A histidine stood among the alanines, leucines and acidic residues of a helix near the C-terminus of the target, a winged helix DNA-binding protein from Actinomycetota. The binder set against this protein was a nanobody of 121 residues.

The target sequence: MNAEIPTNCFPAELVASPGFLLGRLGMSFKTETMEEFEQAGFSGYHYSILALLDEGSRKTQSAIADALKYDPSQLVALLDGLEERGLVERRRDPDDRRRQMVTLTPAGRQQLASFRKLVRKIEDEFLAPLDEDERAALHDLLLRIAVERDARFAIPAAAPSAS

The starting nanobody: EVQLLESGGGEVQPGGSLRLSCAASGFTFSRYVMSWYRQAPGKQREWVSTITVLSYTFYAESVKGRFTISRDNAKNTLYLQMSSLRAEDTAVYYCAAYKSRGYVSPESFYWGQGTLVTVKP

Predicted structure:
Amino acid sequence: MNAEIPTNCFPAELVASPGFLLGRLGMSFKTETMEEFEQAGFSGYHYSILALLDEGSRKTQSAIADALKYDPSQLVALLDGLEERGLVERRRDPDDRRRQMVTLTPAGRQQLASFRKLVRKIEDEFLAPLDEDERAALHDLLLRIAVERDARFAIPAAAPSAS
Amino acid sequence: EVQLLESGGGEVQPGGSLRLSCAASGFTFSRYVMSWYRQAPGKQREWVSTITVLSYTFYAESVKGRFTISRDNAKNTLYLQMSSLRAEDTAVYYCAAYKSRGYVSPESFYWGQGTLVTVKP
């Protein structure tokens, strides 16, 4: 089954609702990104782990699980897969030998760059009906709503080094 | 080449005022979300304020009511009007910019070199 089935319409009151549109579009965007990761042999969980590691150079497995709200046994399996592919390394913490530190390898950084390019491409296609000024306005409106619900949205992830 | 050049820092007494400027070039200024950050000696860089493309503003709790962020798209300049300055406002202040895209990463931010604000004890 491809494109639109013409006999199915949404009620007019739902189509007029920005909240309904946000929900449907958010679900569609998430589904499309997950499908593209799967075609590359990965999941959104892998992307999230790599992105987290890029924000800080070394993290313990427990810190990763806490930050991402992952089940610890699920995280171990995900890290095993990433390490098998050469994208992460696990080494003992030199300051505490009971802990294993997870770091991003050069190949891991390259894979993360590929994921970022993929997400950007999907979003560009998703937002194709909007020009650059309209996309900037959309981001502005969404950010205002997001910050009201969670002030952390006013601060994009911890700022990288200025130099 | 993208450049963000802060100015307007200096020494001021507690309760005083300063106005910081950030001159931007090398990108379409009106399409970028602009922010101020600051870093006190020995501390991590912290967010101060953000102004969006449509000029909605957000402030850290520590500066609400005392600082005002604004932008002049015709002059490609971001401003921070600081009043009722306190000793804890002493820091290097940085201008930052990012454009809305599918994700935000370290490579999608532009940073200035900073301007020092010192509030005398």

All structures and binding effects here were model predictions, and experiments might show otherwise. Each mutant was made from the best design so far, called the template, and compared with it.

The first mutant carried R101K and Y103N in CDR3, which made the nanobody stick less tightly in the prediction. Lysine kept the positive charge with fewer hydrogen-bond donors, while asparagine replaced a broad aromatic ring with a small amide. Neither template nor mutant could be placed reliably on the target, so no contact explained the loss.

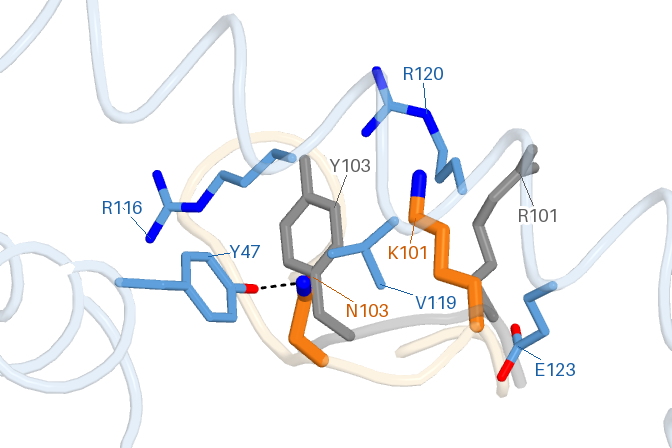
R101K and Y103N, with old side chains in gray, new ones in orange, and target residues Y47, R116, V119, R120 and E123 in blue. These views use one predicted model apiece and draw its polar contacts as dashes; the text counts only contacts that most of the models share.

The V53I mutant was predicted to engage the target less strongly than the template did. This CDR2 change added just one methylene group, and with the binding position unsettled, its cost could not be traced.

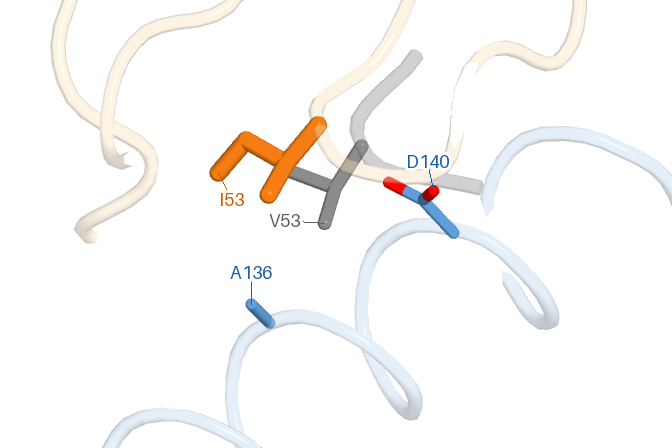
V53I beside target residues A136 and D140.

Together, F58I in CDR2 and Y103E in CDR3 were computed to be unfavorable for binding. Both removed aromatic rings, and the glutamate added a negative charge. Lost nonpolar surface may have mattered, but there was no dependable structure to show it.

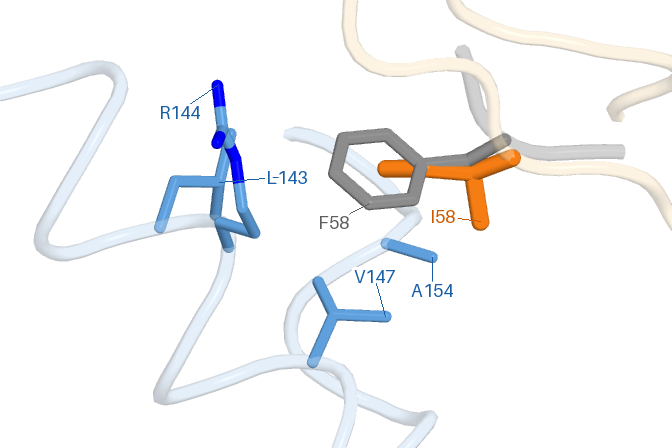
F58I with target residues L143, R144, V147 and A154.

With V53R and Y56Q swapped in, the nanobody ended up a weaker predicted binder. CDR2 exchanged a compact aliphatic group and a ring for flexible, polar side chains, whose partners on the target remained uncertain.

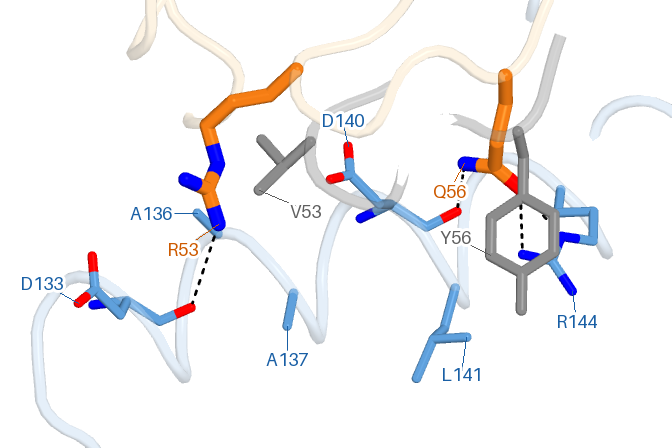
V53R and Y56Q near target residues D133, A136, D140 and R144.

Next to the template, the mutant with T52N and R101H was expected to bind worse. An amide replaced a hydroxyl in CDR2, and a shorter, mostly neutral ring replaced arginine in CDR3. The complex was too ill defined to implicate either.

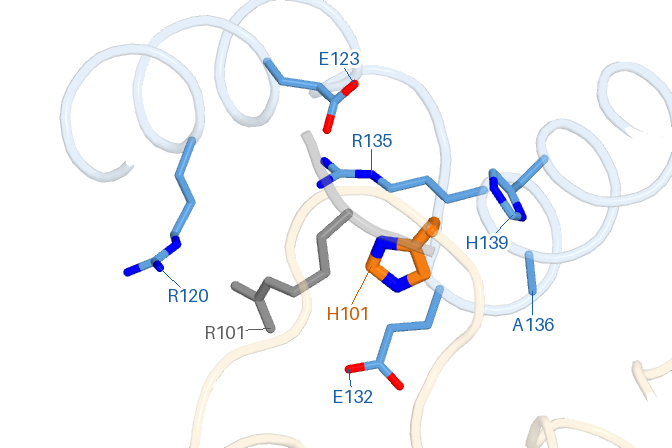
R101H among target residues R120, E123, E132 and H139.

L54F and P106L together loosened the modelled hold on the target. The former enlarged a nonpolar CDR2 side chain, and the latter lifted proline's restraint on the CDR3 backbone. Without a trustworthy placement, the cause stayed open.

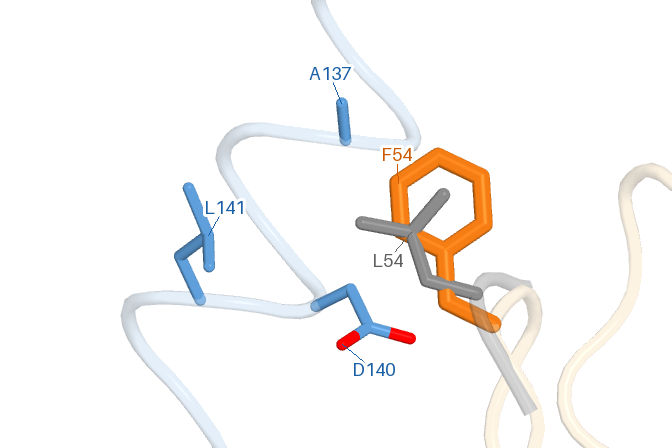
L54F beside target residues A137, D140 and L141.

The S105V mutant engaged the target less strongly than the template in the calculation. Valine took a hydroxyl from CDR3 and put a branched, nonpolar group close to the backbone, but no contacts could be assigned to either residue.

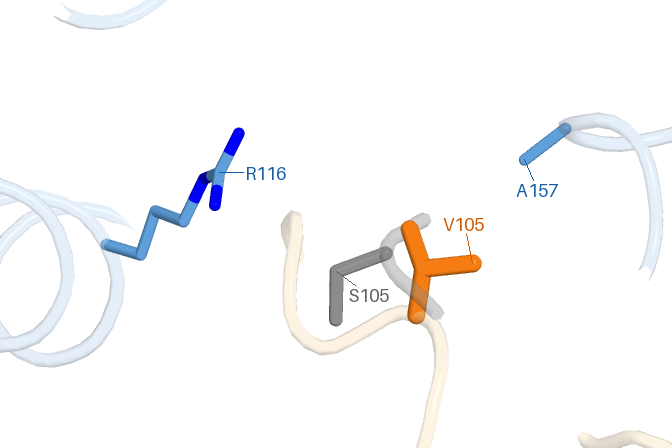
S105V with target residues R116 and A157.

The pairing of R31T in CDR1 with R101G in CDR3 had about no effect on predicted binding. This mutant could be located on the target, where its T31 found no lasting partner and its G101 only grazed target H139. Neither offered much to the interface, and the starting design remained the template.

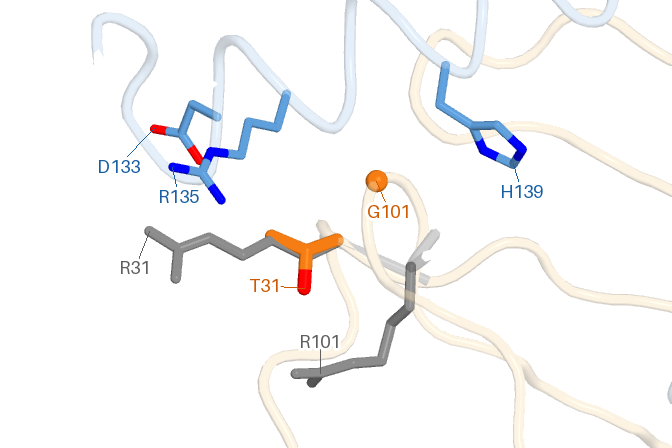
R101G and R31T near target D133, R135 and H139, with the old binder laid onto the new pose.

Swapping in Y56L left a weaker binder, as modelled. Leucine kept this CDR2 position hydrophobic but lacked tyrosine's flat ring and hydroxyl. The binding arrangement was unresolved, so a preference for an aromatic side chain was only a possibility.

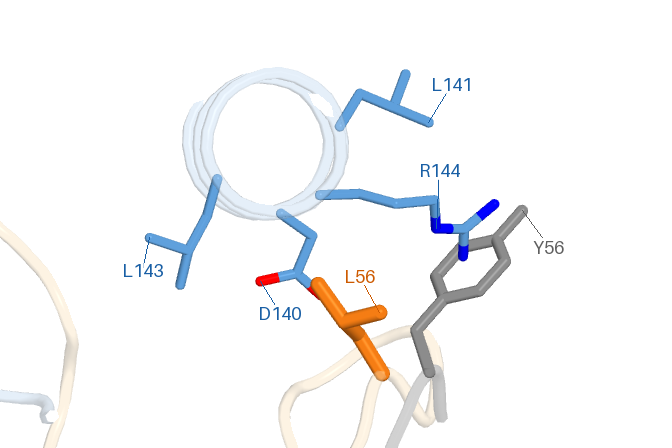
Y56L with target residues D140, L141, L143 and R144.

Compared with the template, the S100P mutant was predicted to bind far better. The nanobody now took up a well-defined position, with P100 of CDR3 resting against H139, the histidine of the target helix. Proline offers a small nonpolar face, and its ring restricts rotation of the backbone. It may therefore have both fitted the histidine and held the loop in a shape suited to binding, reducing the freedom lost on association. This mutant became the template.

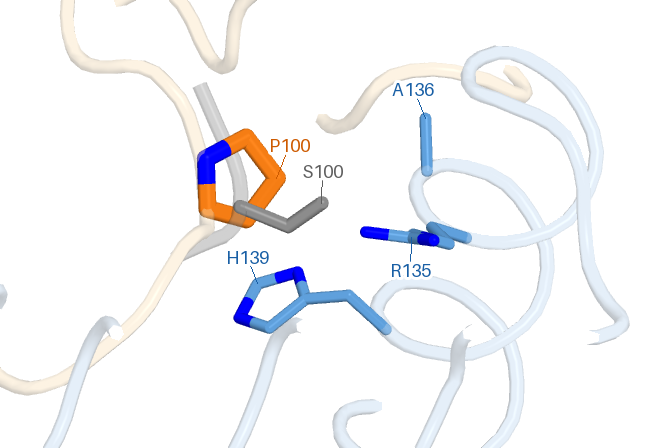
S100P beside target residues R135, A136 and H139.

R101S made this nanobody stick far less tightly in the model. In the template, R101 had formed a salt bridge with target D124 and lain against target R120, despite their like charges. Serine could supply neither the reach nor the charge, and the complex lost its definition. The arginine probably helped anchor CDR3 in this template, although its removal had been tolerated alongside R31T in the poorly placed starting design.

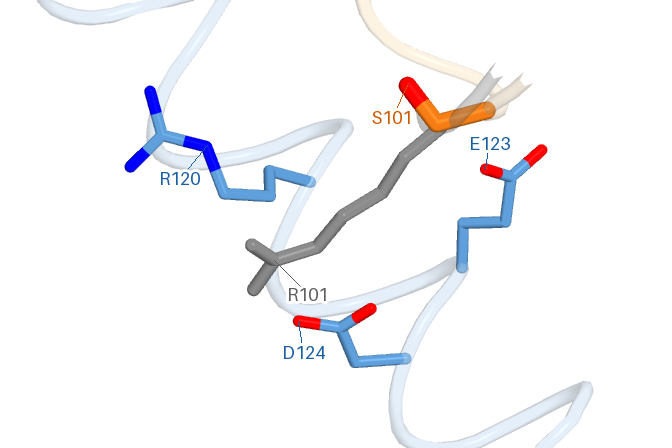
R101S with target residues R120, E123 and D124.

The G102A mutant was computed to engage the target less strongly than the template did. Alanine kept glycine's backbone hydrogen bond to target E123 and added packing against target V119, R120 and E123. Elsewhere, however, binder Y37, W47 and Y103 parted from target A159, P156 and Y47, respectively. Making room for the methyl group apparently shifted the nanobody, costing more than the local contacts repaid.

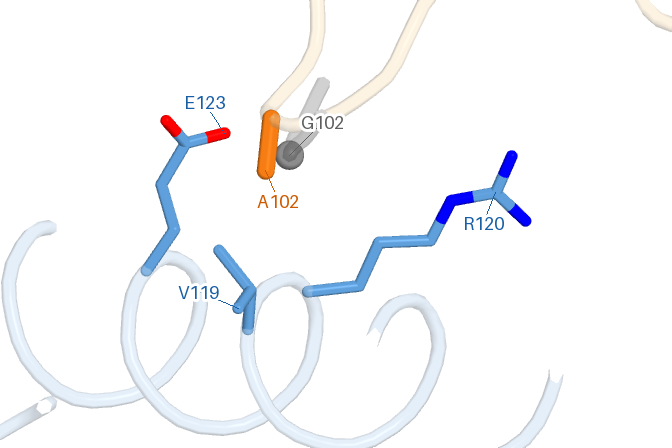
G102A beside target residues V119, R120 and E123.

For predicted affinity, S55D with F109L was roughly neutral. In CDR2, residue 55 merely brushed target D140, whether as serine or aspartate, which may explain why the added negative charge was tolerated. In CDR3, L109 leaned on target A157 where the phenylalanine had met P156. Binder W47 also lost target P156, while binder T50 gained a hydrogen bond to the backbone of target A154. These exchanges seemed to balance, and neither change was kept.

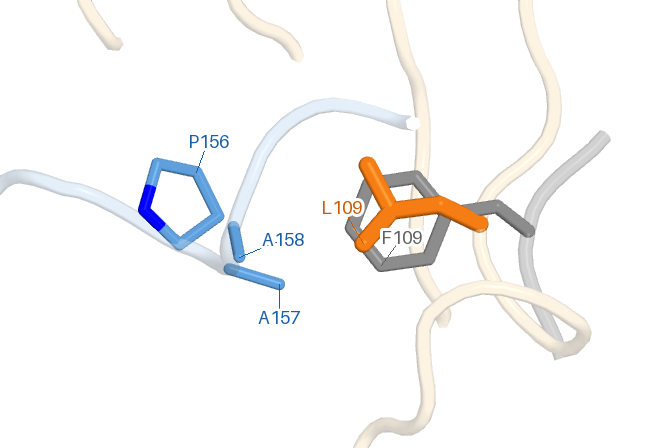
F109L with target residues P156, A157 and A158.

With V33L and G102K introduced, the nanobody ended up a far weaker predicted binder. V33 in CDR1 had made only glancing contact with target H139, and the G102 backbone had bonded to target E123; the mutant had no reliable placement at all. Lysine might seem a natural partner for that glutamate, but the result with alanine suggested little room for a side chain. The larger leucine could also have contributed.

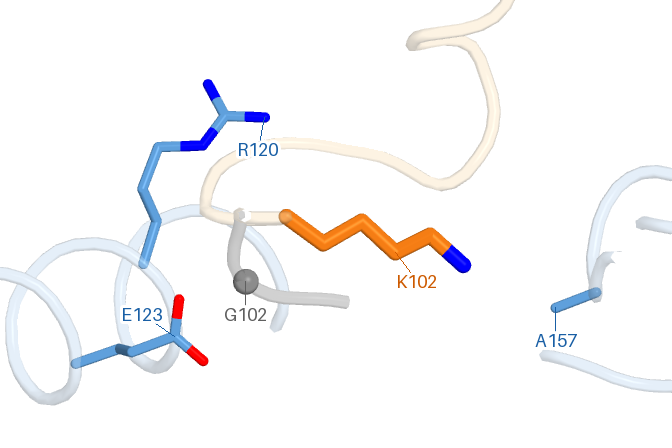
G102K near target R120, E123 and A157, with the mutant laid onto the template's pose.

Set beside the template, the mutant carrying Y56F and F58L was expected to bind better. Y56 had rested on target R144. F56 kept that contact, extended to target L143 and V147, and made a backbone hydrogen bond to target D140. The smaller L58 gave up target L143 but retained V147 and A154. The two CDR2 residues thus seemed to share the helix's nonpolar face more effectively, though neither could be credited alone.

Further away, binder L54 gained target L141, and binder Y98 and V104 gained target A157. Binder W47 lost target A154, and binder Y98 and F109 left target P156. Both changes joined S100P in the template.

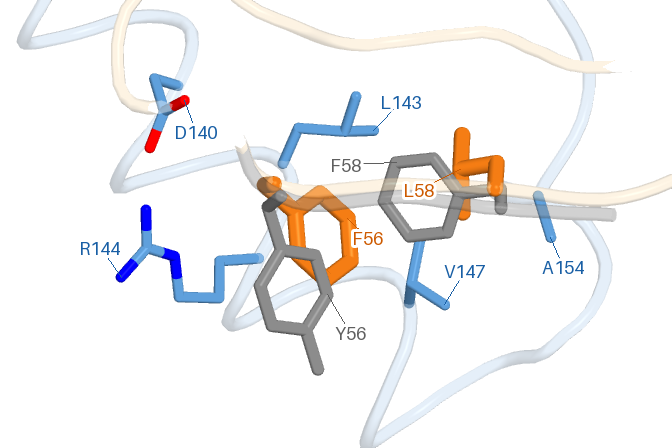
F58L and Y56F with target residues D140, L143, R144, V147 and A154.

V53P and F56L made the nanobody hold less tightly, by prediction. V53 had packed against target A136, whereas proline only skimmed A136 and D140. L56 still met target L143 and R144 but lacked the contact with V147 and the hydrogen bond to D140. Binder L54 and L58 also slipped from target L141 and V147, respectively. CDR2 appeared to have eased off the helix, perhaps through a backbone altered by proline, the missing aromatic ring, or both.

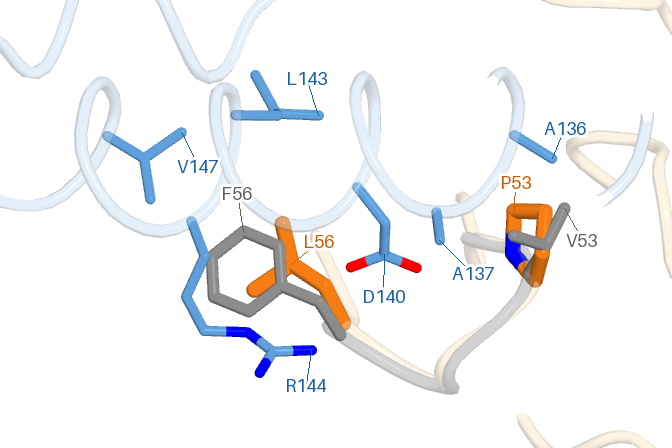
F56L and V53P with target residues A136, D140, L143, R144 and V147.

The mutant with R31I and S108D was modelled to engage the target more strongly than the template did. In CDR1, R31 had lain against target E132 and formed a salt bridge with target D133. Isoleucine surrendered the bridge but packed against both residues and target A136. In CDR3, S108 had lacked a steady partner, whereas D108 formed a salt bridge with target R120, possibly also easing that arginine's repulsion of binder R101. Binder P106 additionally reached target A159. The shares of packing and charge pairing could not be separated, and both changes were kept.

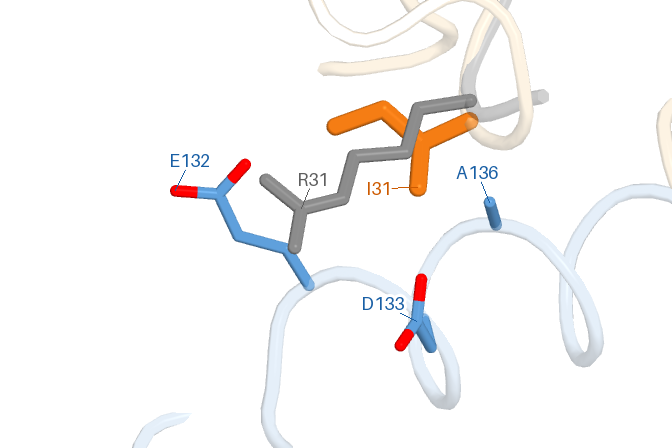
R31I beside target residues E132, D133 and A136.

That mutant was the best design overall, combining R31I, Y56F, F58L, S100P and S108D. It had a confidently modelled interface and was predicted to bind far better than the start.

Its sequence: EVQLLESGGGEVQPGGSLRLSCAASGFTFSIYVMSWYRQAPGKQREWVSTITVLSFTLYAESVKGRFTISRDNAKNTLYLQMSSLRAEDTAVYYCAAYKPRGYVSPEDFYWGQGTLVTVKP

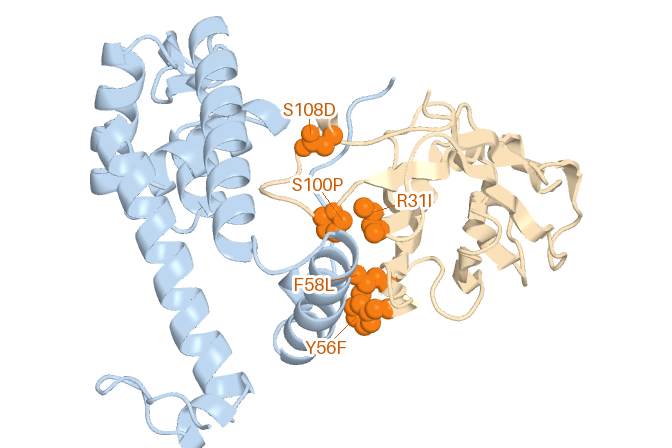
The final complex, with the target in pale blue, the binder in pale orange and side chains that differ from the start as orange spheres.

The predictions favored, above all, a CDR3 with proline at 100 against target H139, arginine at 101 reaching target D124, and glycine at 102 bonding to target E123. In the best model, complementary charges surrounded this segment: binder K99 paired with target E132, binder E107 with target R116, and binder D108 with target R120.

Along the histidine's helix, they favored mostly nonpolar binder side chains: isoleucine at 31 and valine at 53 over target A136, leucine at 54 by target L141, and phenylalanine at 56 with leucine at 58 around target L143 and V147. Target D140 took hydrogen bonds from binder T52 and the CDR2 backbone. Binder W47, Y98, P106, F109 and W111 covered the target's proline- and alanine-rich tail. Several of these preferences rested only on paired changes or modelled contacts.

The single changes that the predictions advised against were serine at 101, alanine at 102 and, in the starting design, isoleucine at 53, leucine at 56 and valine at 105. As G102A illustrated, extra contacts at one position were a poor guide to predicted affinity when others were lost across the interface.